# Mutating an antibody Fv against a bacterial CaMKII association domain

The target is a bacterial calcium/calmodulin-dependent protein kinase II association domain.

Target sequence: MAASVTDELLQLNQTLLNAIISGDWATYESLCDPSITCFEAEARGQLVAGMAFHKYYFDLPGTPQKPAKVVTMSQPHVRLLGDSGAVLTYVRLNQSLDSAGGPQTSRVEETRVWQKMGGAWKHVHFHRSTHT

Starting heavy chain (HC) and light chain (LC), each numbered sequentially: VH: QVQLQQSAAELARPGASVKMSCKASGYSLTGYFTHWIKQRPGQGLEWIGYIVAEFDLLEYNQKFRDKTTLTADKSSSTAYMQLSSLTSEDSAVYYCAREDPKPYAFAYWGQGTLVTVSA VL: QAVVTQESALTTSPGETVTLTCRSSTGAVTEYNYANWVQEKPDHLFTGLIGGASNRLPGVPARFSGSLIGDKAALTITGAQTEDEAIYFCALDVSFLTVFGGGTKLTVL

Predicted structure:
Amino acid sequence: MAASVTDELLQLNQTLLNAIISGDWATYESLCDPSITCFEAEARGQLVAGMAFHKYYFDLPGTPQKPAKVVTMSQPHVRLLGDSGAVLTYVRLNQSLDSAGGPQTSRVEETRVWQKMGGAWKHVHFHRSTHT
Amino acid sequence: QVQLQQSAAELARPGASVKMSCKASGYSLTGYFTHWIKQRPGQGLEWIGYIVAEFDLLEYNQKFRDKTTLTADKSSSTAYMQLSSLTSEDSAVYYCAREDPKPYAFAYWGQGTLVTVSA
Amino acid sequence: QAVVTQESALTTSPGETVTLTCRSSTGAVTEYNYANWVQEKPDHLFTGLIGGASNRLPGVPARFSGSLIGDKAALTITGAQTEDEAIYFCALDVSFLTVFGGGTKLTVL
Repeated sequence: MAASVTDELLQLNQTLLNAIISGDWATYESLCDPSITCFEAEARGQLVAGMAFHKYYFDLPGTPQKPAKVVTMSQPHVRLLGDSGAVLTYVRLNQSLDSAGGPQTSRVEETRVWQKMGGAWKHVHFHRSTHT
Repeated sequence: QVQLQQSAAELARPGASVKMSCKASGYSLTGYFTHWIKQRPGQGLEWIGYIVAEFDLLEYNQKFRDKTTLTADKSSSTAYMQLSSLTSEDSAVYYCAREDPKPYAFAYWGQGTLVTVSA
Repeated sequence: QAVVTQESALTTSPGETVTLTCRSSTGAVTEYNYANWVQEKPDHLFTGLIGGASNRLPGVPARFSGSLIGDKAALTITGAQTEDEAIYFCALDVSFLTVFGGGTKLTVL
């Protein structure tokens, strides 16, 4: 049962990441709680609440540079917090092609928090690190 | 034709406050970063801070935290900066500039507002 | 407190290639410092040139390019023109704060 819940959360998180790299707002929004909070580079170290920030960046014209074609969670860890909470941690690998058609990979660390609400798991918080 | 139109020059006495404006035309403030920058005569640029009107994000250079107040009015697409407790060190030209989210550039600058503090 | 350092002045001639540099006191300049280049012409006319270290803004002549060279950000003008005489500022994102360099006065003789 714990392994089954762990597999479910990993699959939900992979769906979330795929929605991000493909610009699929409907899927992304459906997986998130409206009160979601985040730390992300675009907010310059400030905590942001709500979905409006996410929608703004989803709605920007396509990335003019190297959009990720595949996203992978490297060595993901799922920590269950009782029956209704989970913390997912992993290194996110974004794989794309450069302008010459050669492969390139970038990496960031992510922590994402999921909470079971009304029988469904919802994404409620994340922190994305950047390289230094 | 994106433009940032800043308010007219200010002449003020020490201890007073002034509030200047930066009106966006050709775009709405939205999630753009509106920065404020100070330039004293013969000196380089000092970053004051930014405001992102849509998301109420606000950051100050610590040097200016007690000197400046940044606000914005989304309905008029106007950003404001208030300088308080003016001294001669505040005599400068103050610029607003829009930072674009891609490619993270100070693409557009206002013409500047000259503040002169004289006894 | 981070300090961003640029050459105070450089002189070049029309048609020459010149490179301006931008260094951080906190360490090597990387793509995560989002280096910016801004041109100041007489009467406080500011124009953005480069963002994100290497991305030329629309309308900026192709002779302007940005890069990371060694531990620094660089602005290269390939085939300088007399109208390129100006002061050039770089700005870096350091720990989520913007820090301007002191500016480089470029003279084109």

All structures and binding outcomes here come from computation, not measurement.

## HC Val52 to Phe, Lys102 to Tyr

Do these mutations help or hurt? They help predicted binding, and this mutant becomes the baseline.

In CDR-H2, HC Val52 has no stable partner, whereas the larger Phe reaches target Tyr56. In CDR-H3, HC Tyr102 rests against target Thr63, which Lys only grazes. The HC Gly31 backbone also gains a hydrogen bond to target Tyr56. Both rings plausibly bury more surface, though their contributions cannot be separated.

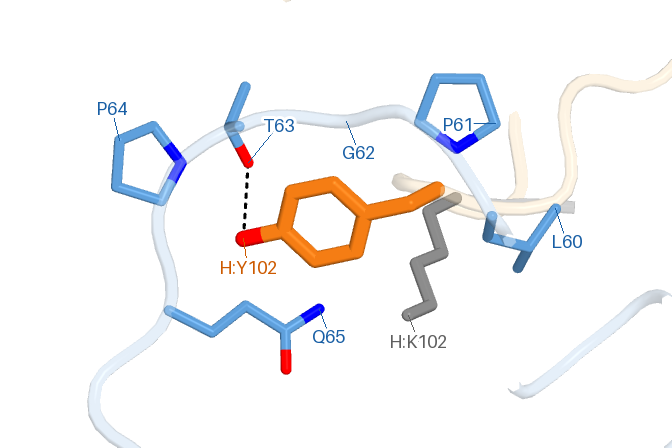
HC Lys102 (gray) to Tyr (orange), with target residues Leu60 through Gln65 in blue. In every panel, a dashed line is a polar contact in that particular model; a bond that most other predictions lack is treated as absent in the text.

## HC Leu57 to Thr; LC Tyr32 to Gln

Could you tell me whether this pair improves affinity? No, predicted affinity drops sharply.

In the baseline, HC Leu57 lies against target Ala43, Gln46 and Phe53, while LC Tyr32 in CDR-L1 meets target His131. The mutant cannot be placed reliably, so weaker packing by these smaller, polar residues is only an inference.

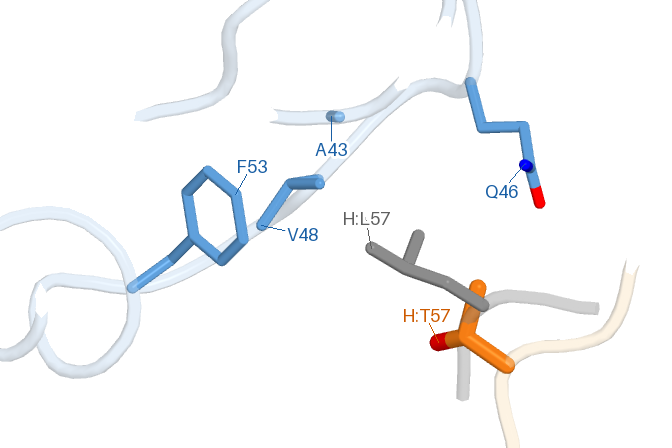
HC Leu57 to Thr, overlaid on the baseline pose, near target Ala43, Gln46 and Phe53.

## HC Pro101 to Arg, Tyr102 to Ile

Would this mutant outcompete the baseline? No, it is predicted to lose by a wide margin.

HC Arg101 still meets target Leu60, but HC Ile102 gives up target Thr63, and the HC Leu58 backbone loses its hydrogen bond to target Gln46. New contacts with target Arg44 and Arg107 do not appear to compensate. Removing proline may also loosen CDR-H3.

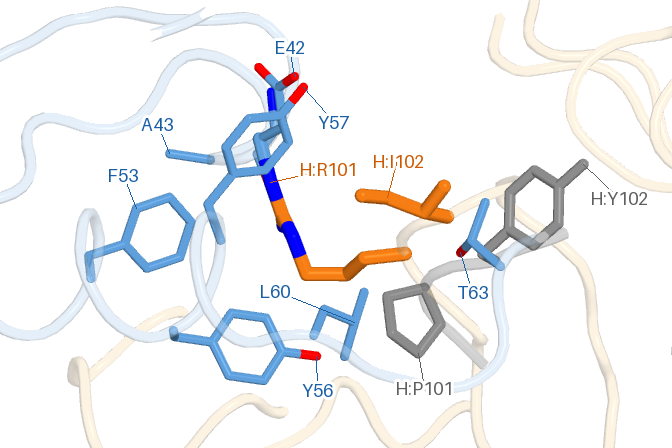
HC Pro101 to Arg and Tyr102 to Ile, near target Leu60 and Thr63.

## HC Gly31 to Leu, Phe33 to Tyr, Tyr104 to His

Are these tolerated without loss of affinity? Yes, predicted affinity even improves, and all three join the baseline.

In CDR-H1, HC Leu31 keeps the backbone hydrogen bond to target Tyr56 and adds nonpolar contact with it. HC Tyr33 still lies against target Arg44, and its new hydroxyl allows a hydrogen bond to the target Glu42 backbone. HC residue 104 stays peripheral. The CDR-H1 gains are a plausible explanation, but no mutation is tested alone.

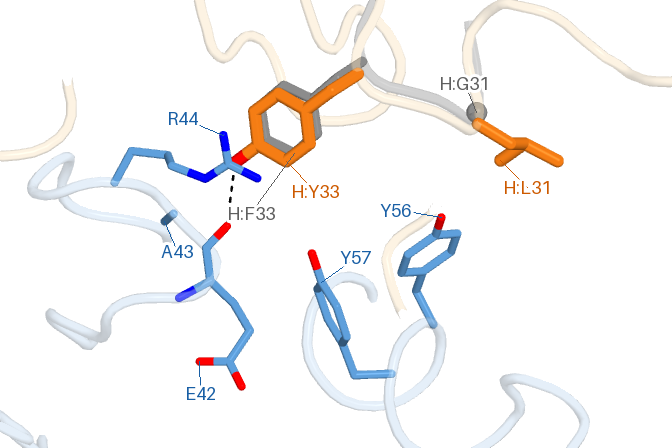
HC Phe33 to Tyr and Gly31 to Leu, near target Glu42, Arg44 and Tyr56.

## HC Tyr33 to Pro, Phe52 to Leu, Leu58 to Phe

How does this mutant compare with the baseline? It is expected to underperform badly.

No dependable pose emerges. The mutations remove the rings facing target Arg44 and Tyr56, and proline may distort CDR-H1. HC Leu58 bonds to target Gln46 through its backbone, so the effect of replacing its side chain is unclear.

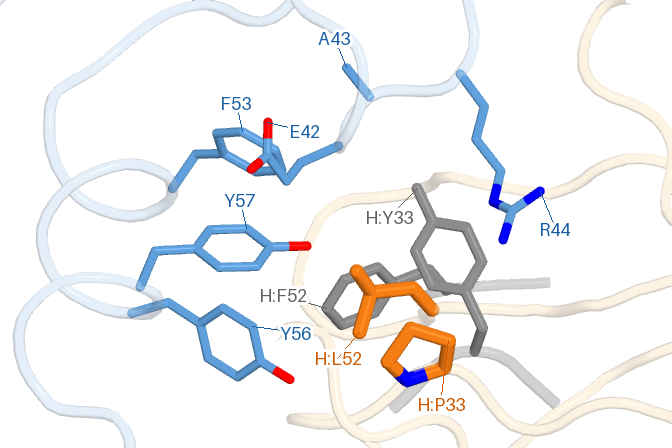
HC Tyr33 to Pro and Phe52 to Leu, near target Glu42, Arg44 and Tyr56.

## LC Phe96 to Gly, Thr98 to Asp

Does this pair help or hurt? Neither, by prediction, so the baseline stays.

In CDR-L3, LC Phe96 covers target Ala41, Arg44 and Gly45. Gly offers a backbone hydrogen bond to Arg44 instead, while LC Asp98 and Asp93 form new salt bridges to that arginine. Charge pairing may offset the lost ring.

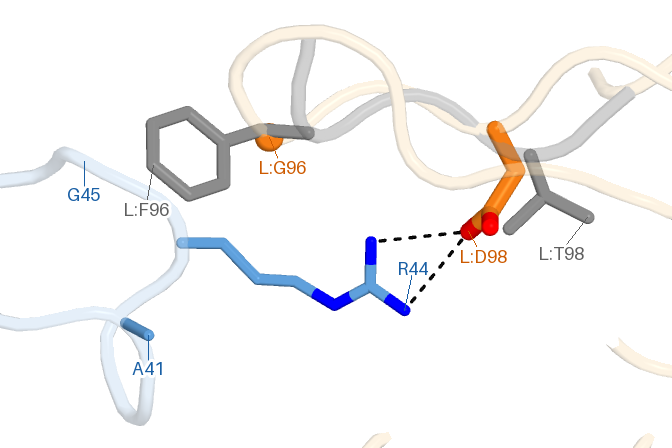
LC Phe96 to Gly and Thr98 to Asp, near target Ala41, Arg44 and Gly45.

## HC Phe55 to His; LC Tyr32 to Thr, Phe96 to Tyr

Do these mutations improve affinity? No, computed affinity falls steeply.

HC Phe55 in CDR-H2 spans target Ala52, Phe53 and Tyr56 on a helix, but the smaller, more polar His misses Tyr56. LC residue 32 shifts from target His131 to Thr130, and LC Tyr96 loses target Ala41. Any of these changes could contribute.

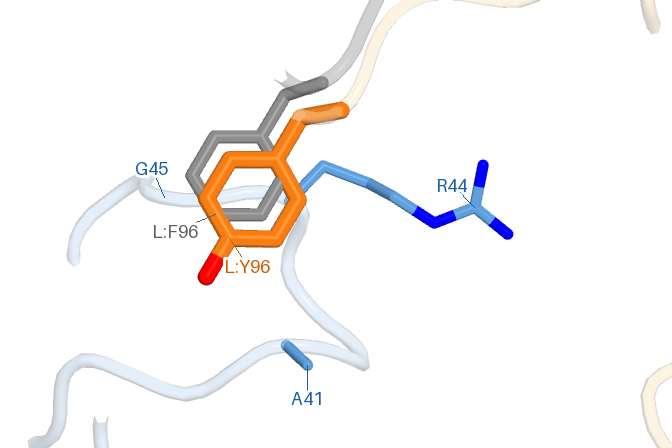
LC Phe96 to Tyr, near target Ala41, Arg44 and Gly45.

## HC Tyr33 to Lys, Phe52 to Tyr, Glu99 to Arg

Would this mutant beat the baseline to the target? No, it is predicted to fall far behind.

In the baseline, HC Glu99 in CDR-H3 forms a salt bridge with target Arg44, which HC Tyr33 also touches. Making both positive probably repels the arginine, while HC Tyr52 adds a hydroxyl near target Tyr56. There is no trustworthy pose to check this against.

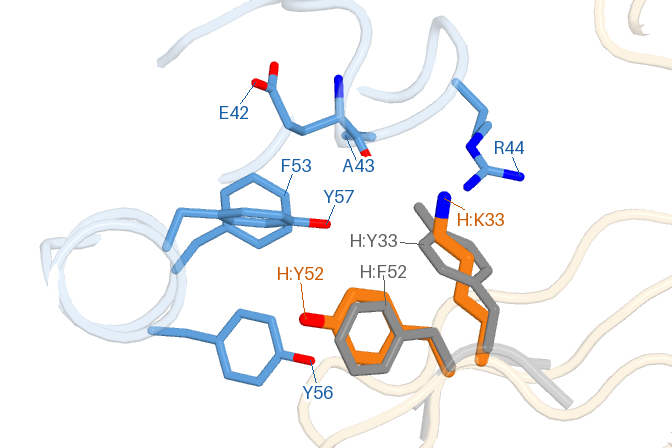
HC Phe52 to Tyr and Tyr33 to Lys, overlaid on the baseline pose, near target Arg44 and Tyr56.

## HC Leu31 to Val, Phe55 to Tyr

Is this pair tolerated? No, much of the predicted affinity is lost.

Both original residues touch target Tyr56, and the mutant's placement is uncertain. Val has a shorter reach, and a hydroxyl at HC 55 may suit the nonpolar helix face poorly.

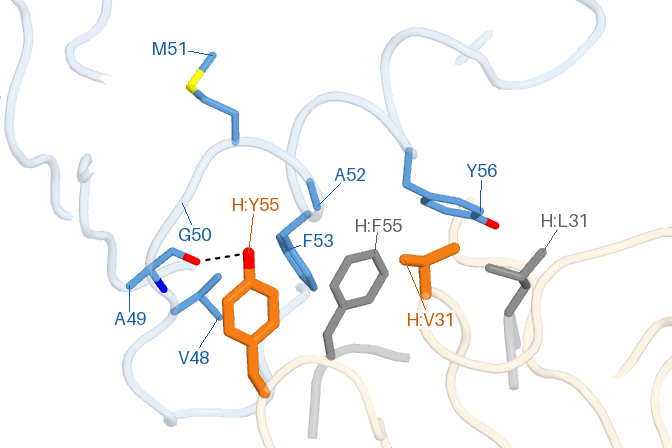
HC Phe55 to Tyr and Leu31 to Val, near target Ala52, Phe53 and Tyr56.

## HC Tyr32 to Met, Tyr33 to Ala; LC Glu31 to Thr

How does this mutant fare against the baseline? It is modelled as far weaker.

HC Ala33 loses both the hydrogen bond to target Glu42 and the contact with target Arg44. HC Tyr32 and LC Glu31 only skim the target, so the missing HC Tyr33 ring is the likeliest cause, though it is not isolated.

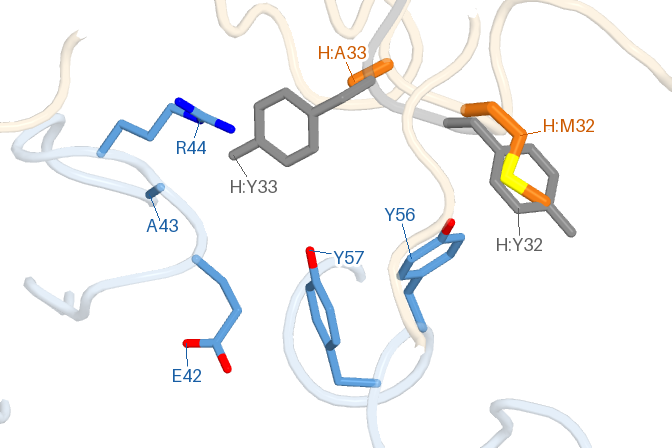
HC Tyr33 to Ala and Tyr32 to Met, near target Glu42, Arg44 and Tyr56.

## HC Phe55 to Ile, Leu57 to Asn

Do these mutations help or hurt? They hurt predicted binding severely.

Ile removes the flat ring from the target helix, and Asn puts an amide where Leu meets target Ala43 and Gln46. Poorer hydrophobic packing is plausible, although the model settles on no clear pose.

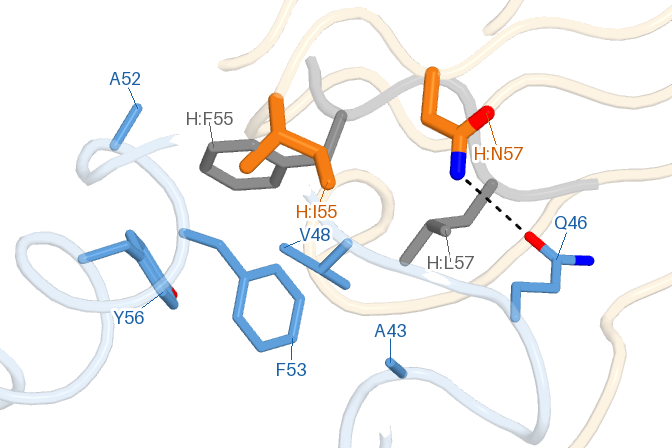
HC Phe55 to Ile and Leu57 to Asn, near target Ala43, Gln46 and Phe53.

## HC Phe55 to Asn, Leu57 to Trp, Tyr102 to Leu

Does this combination raise affinity? No, predicted affinity plunges.

The binding geometry is unresolved. Asn may be too polar for the target helix and Trp too bulky beside target Ala43. Leu removes the HC Tyr102 ring, which in the current baseline rests on target Pro64.

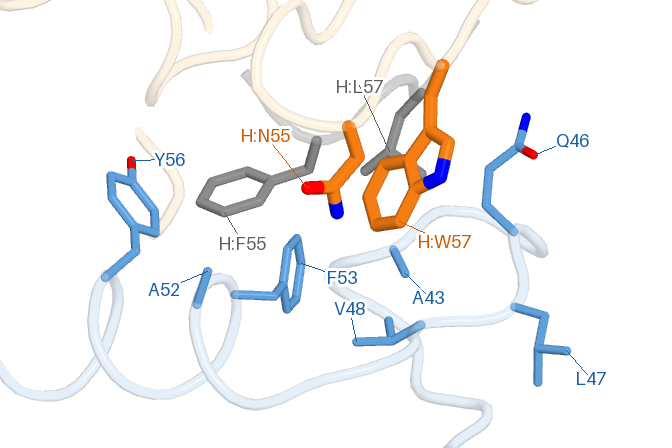
HC Leu57 to Trp and Phe55 to Asn, near target Ala43, Phe53 and Tyr56.

## LC Asp93 to Glu, Ser95 to Asp

Would this mutant outcompete the baseline? Plausibly not; the prediction has them evenly matched, and the baseline stays.

Neither original residue holds a steady contact. LC Glu93 just brushes target Arg44, and LC Asp95 target Thr132, while LC Phe96 loses target Ala41. These fringe changes seem to matter little.

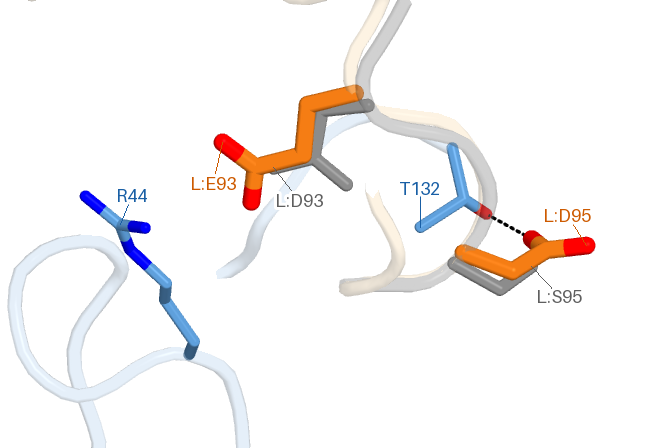
LC Ser95 to Asp and Asp93 to Glu, near target Arg44 and Thr132.

## HC Tyr32 to Arg, Tyr50 to Val; LC Phe96 to Pro

Are these tolerated without loss of affinity? No, predicted affinity declines.

In CDR-H2, HC Val50 still touches target Arg44 but cannot make tyrosine's hydrogen bond to target Gln46. LC Pro96 gives up target Ala41 and Gly45, and LC Tyr32 moves from target His131 to Val108. New hydrogen bonds, including HC Arg32 to target Tyr56 and the LC Pro96 backbone to target Arg44, apparently fall short.

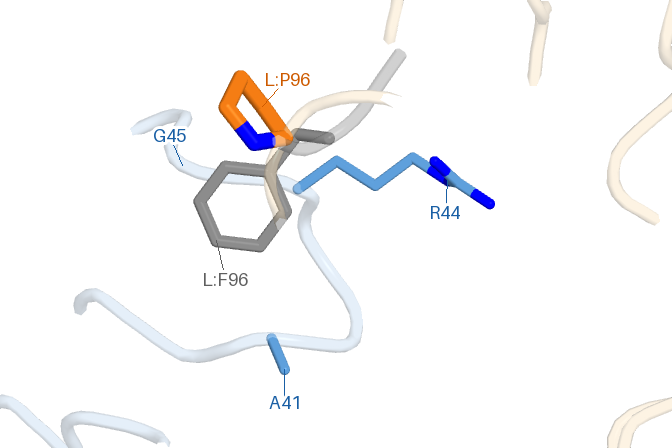
LC Phe96 to Pro, near target Ala41, Arg44 and Gly45.

## HC Leu57 to Gly; LC Tyr32 to Gln

How does this pair compare with the baseline? It is predicted to bind far worse.

Gly strips away the side chain facing target Ala43 and Gln46, and no credible pose results. Both this mutant and the HC Thr57 mutant carry LC Gln32, so losing the ring against target His131 could equally be responsible.

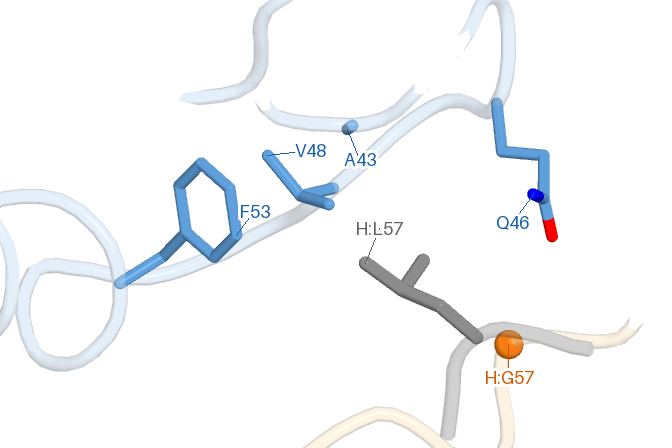
HC Leu57 to Gly, overlaid on the baseline pose, near target Ala43, Gln46 and Phe53.

## HC Leu31 to Met, Tyr50 to Leu, Phe55 to Leu

Do these mutations help or hurt? They hurt greatly, according to the model.

The mutant has no reliable placement. HC Leu50 cannot supply the hydrogen bond to target Gln46, and the other mutations reshape side chains facing target Tyr56. All the replacements are hydrophobic, which suggests that hydrophobicity alone is insufficient.

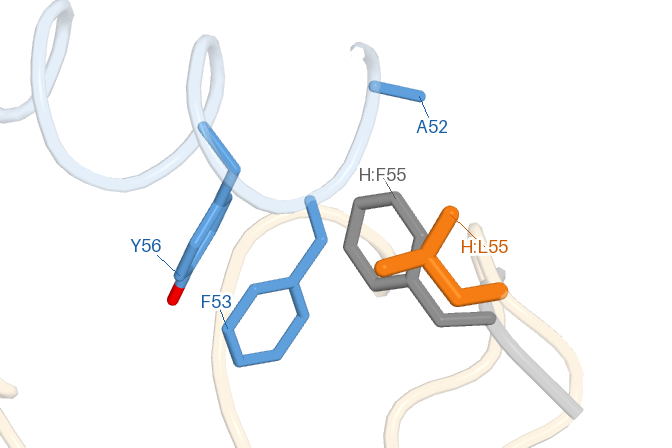
HC Phe55 to Leu, near target Ala52, Phe53 and Tyr56.

## What this target wants from a binder

The best design carries HC Gly31 to Leu, Phe33 to Tyr, Val52 to Phe, Lys102 to Tyr and Tyr104 to His, with LC unchanged. It is predicted to bind far better than the start, with moderate confidence in its interface.

Final sequence: VH: QVQLQQSAAELARPGASVKMSCKASGYSLTLYYTHWIKQRPGQGLEWIGYIFAEFDLLEYNQKFRDKTTLTADKSSSTAYMQLSSLTSEDSAVYYCAREDPYPHAFAYWGQGTLVTVSA VL: QAVVTQESALTTSPGETVTLTCRSSTGAVTEYNYANWVQEKPDHLFTGLIGGASNRLPGVPARFSGSLIGDKAALTITGAQTEDEAIYFCALDVSFLTVFGGGTKLTVL

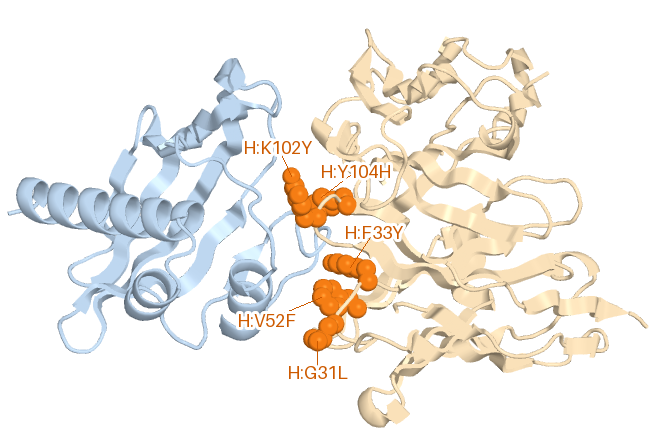
The final complex, with the target pale blue, the binder pale orange and the mutated side chains as orange spheres.

The predictions favor surrounding target Arg44 with rings and negative charge: HC Tyr33, HC Tyr50, LC Phe96 and HC Glu99. The tyrosines also hydrogen-bond to the target's Glu42 backbone and Gln46. Along the target helix, they favor nonpolar bulk, with HC Phe55 across Ala52, Phe53 and Tyr56, and HC Leu31 and Phe52 against Tyr56. HC Leu57 covers target Ala43 and Gln46, while the rings of HC Pro101, HC Tyr102 and LC Tyr32 meet target Leu60, Pro64 and His131, respectively.

The predictions disfavor positive charge beside target Arg44. Every mutant replacing HC Tyr33, Phe55 or Leu57, or LC Tyr32, is modelled as far worse, although each carries other mutations too. CDR-L3 looks more forgiving: LC Phe96 can become Gly with little predicted change when LC Asp98 accompanies it.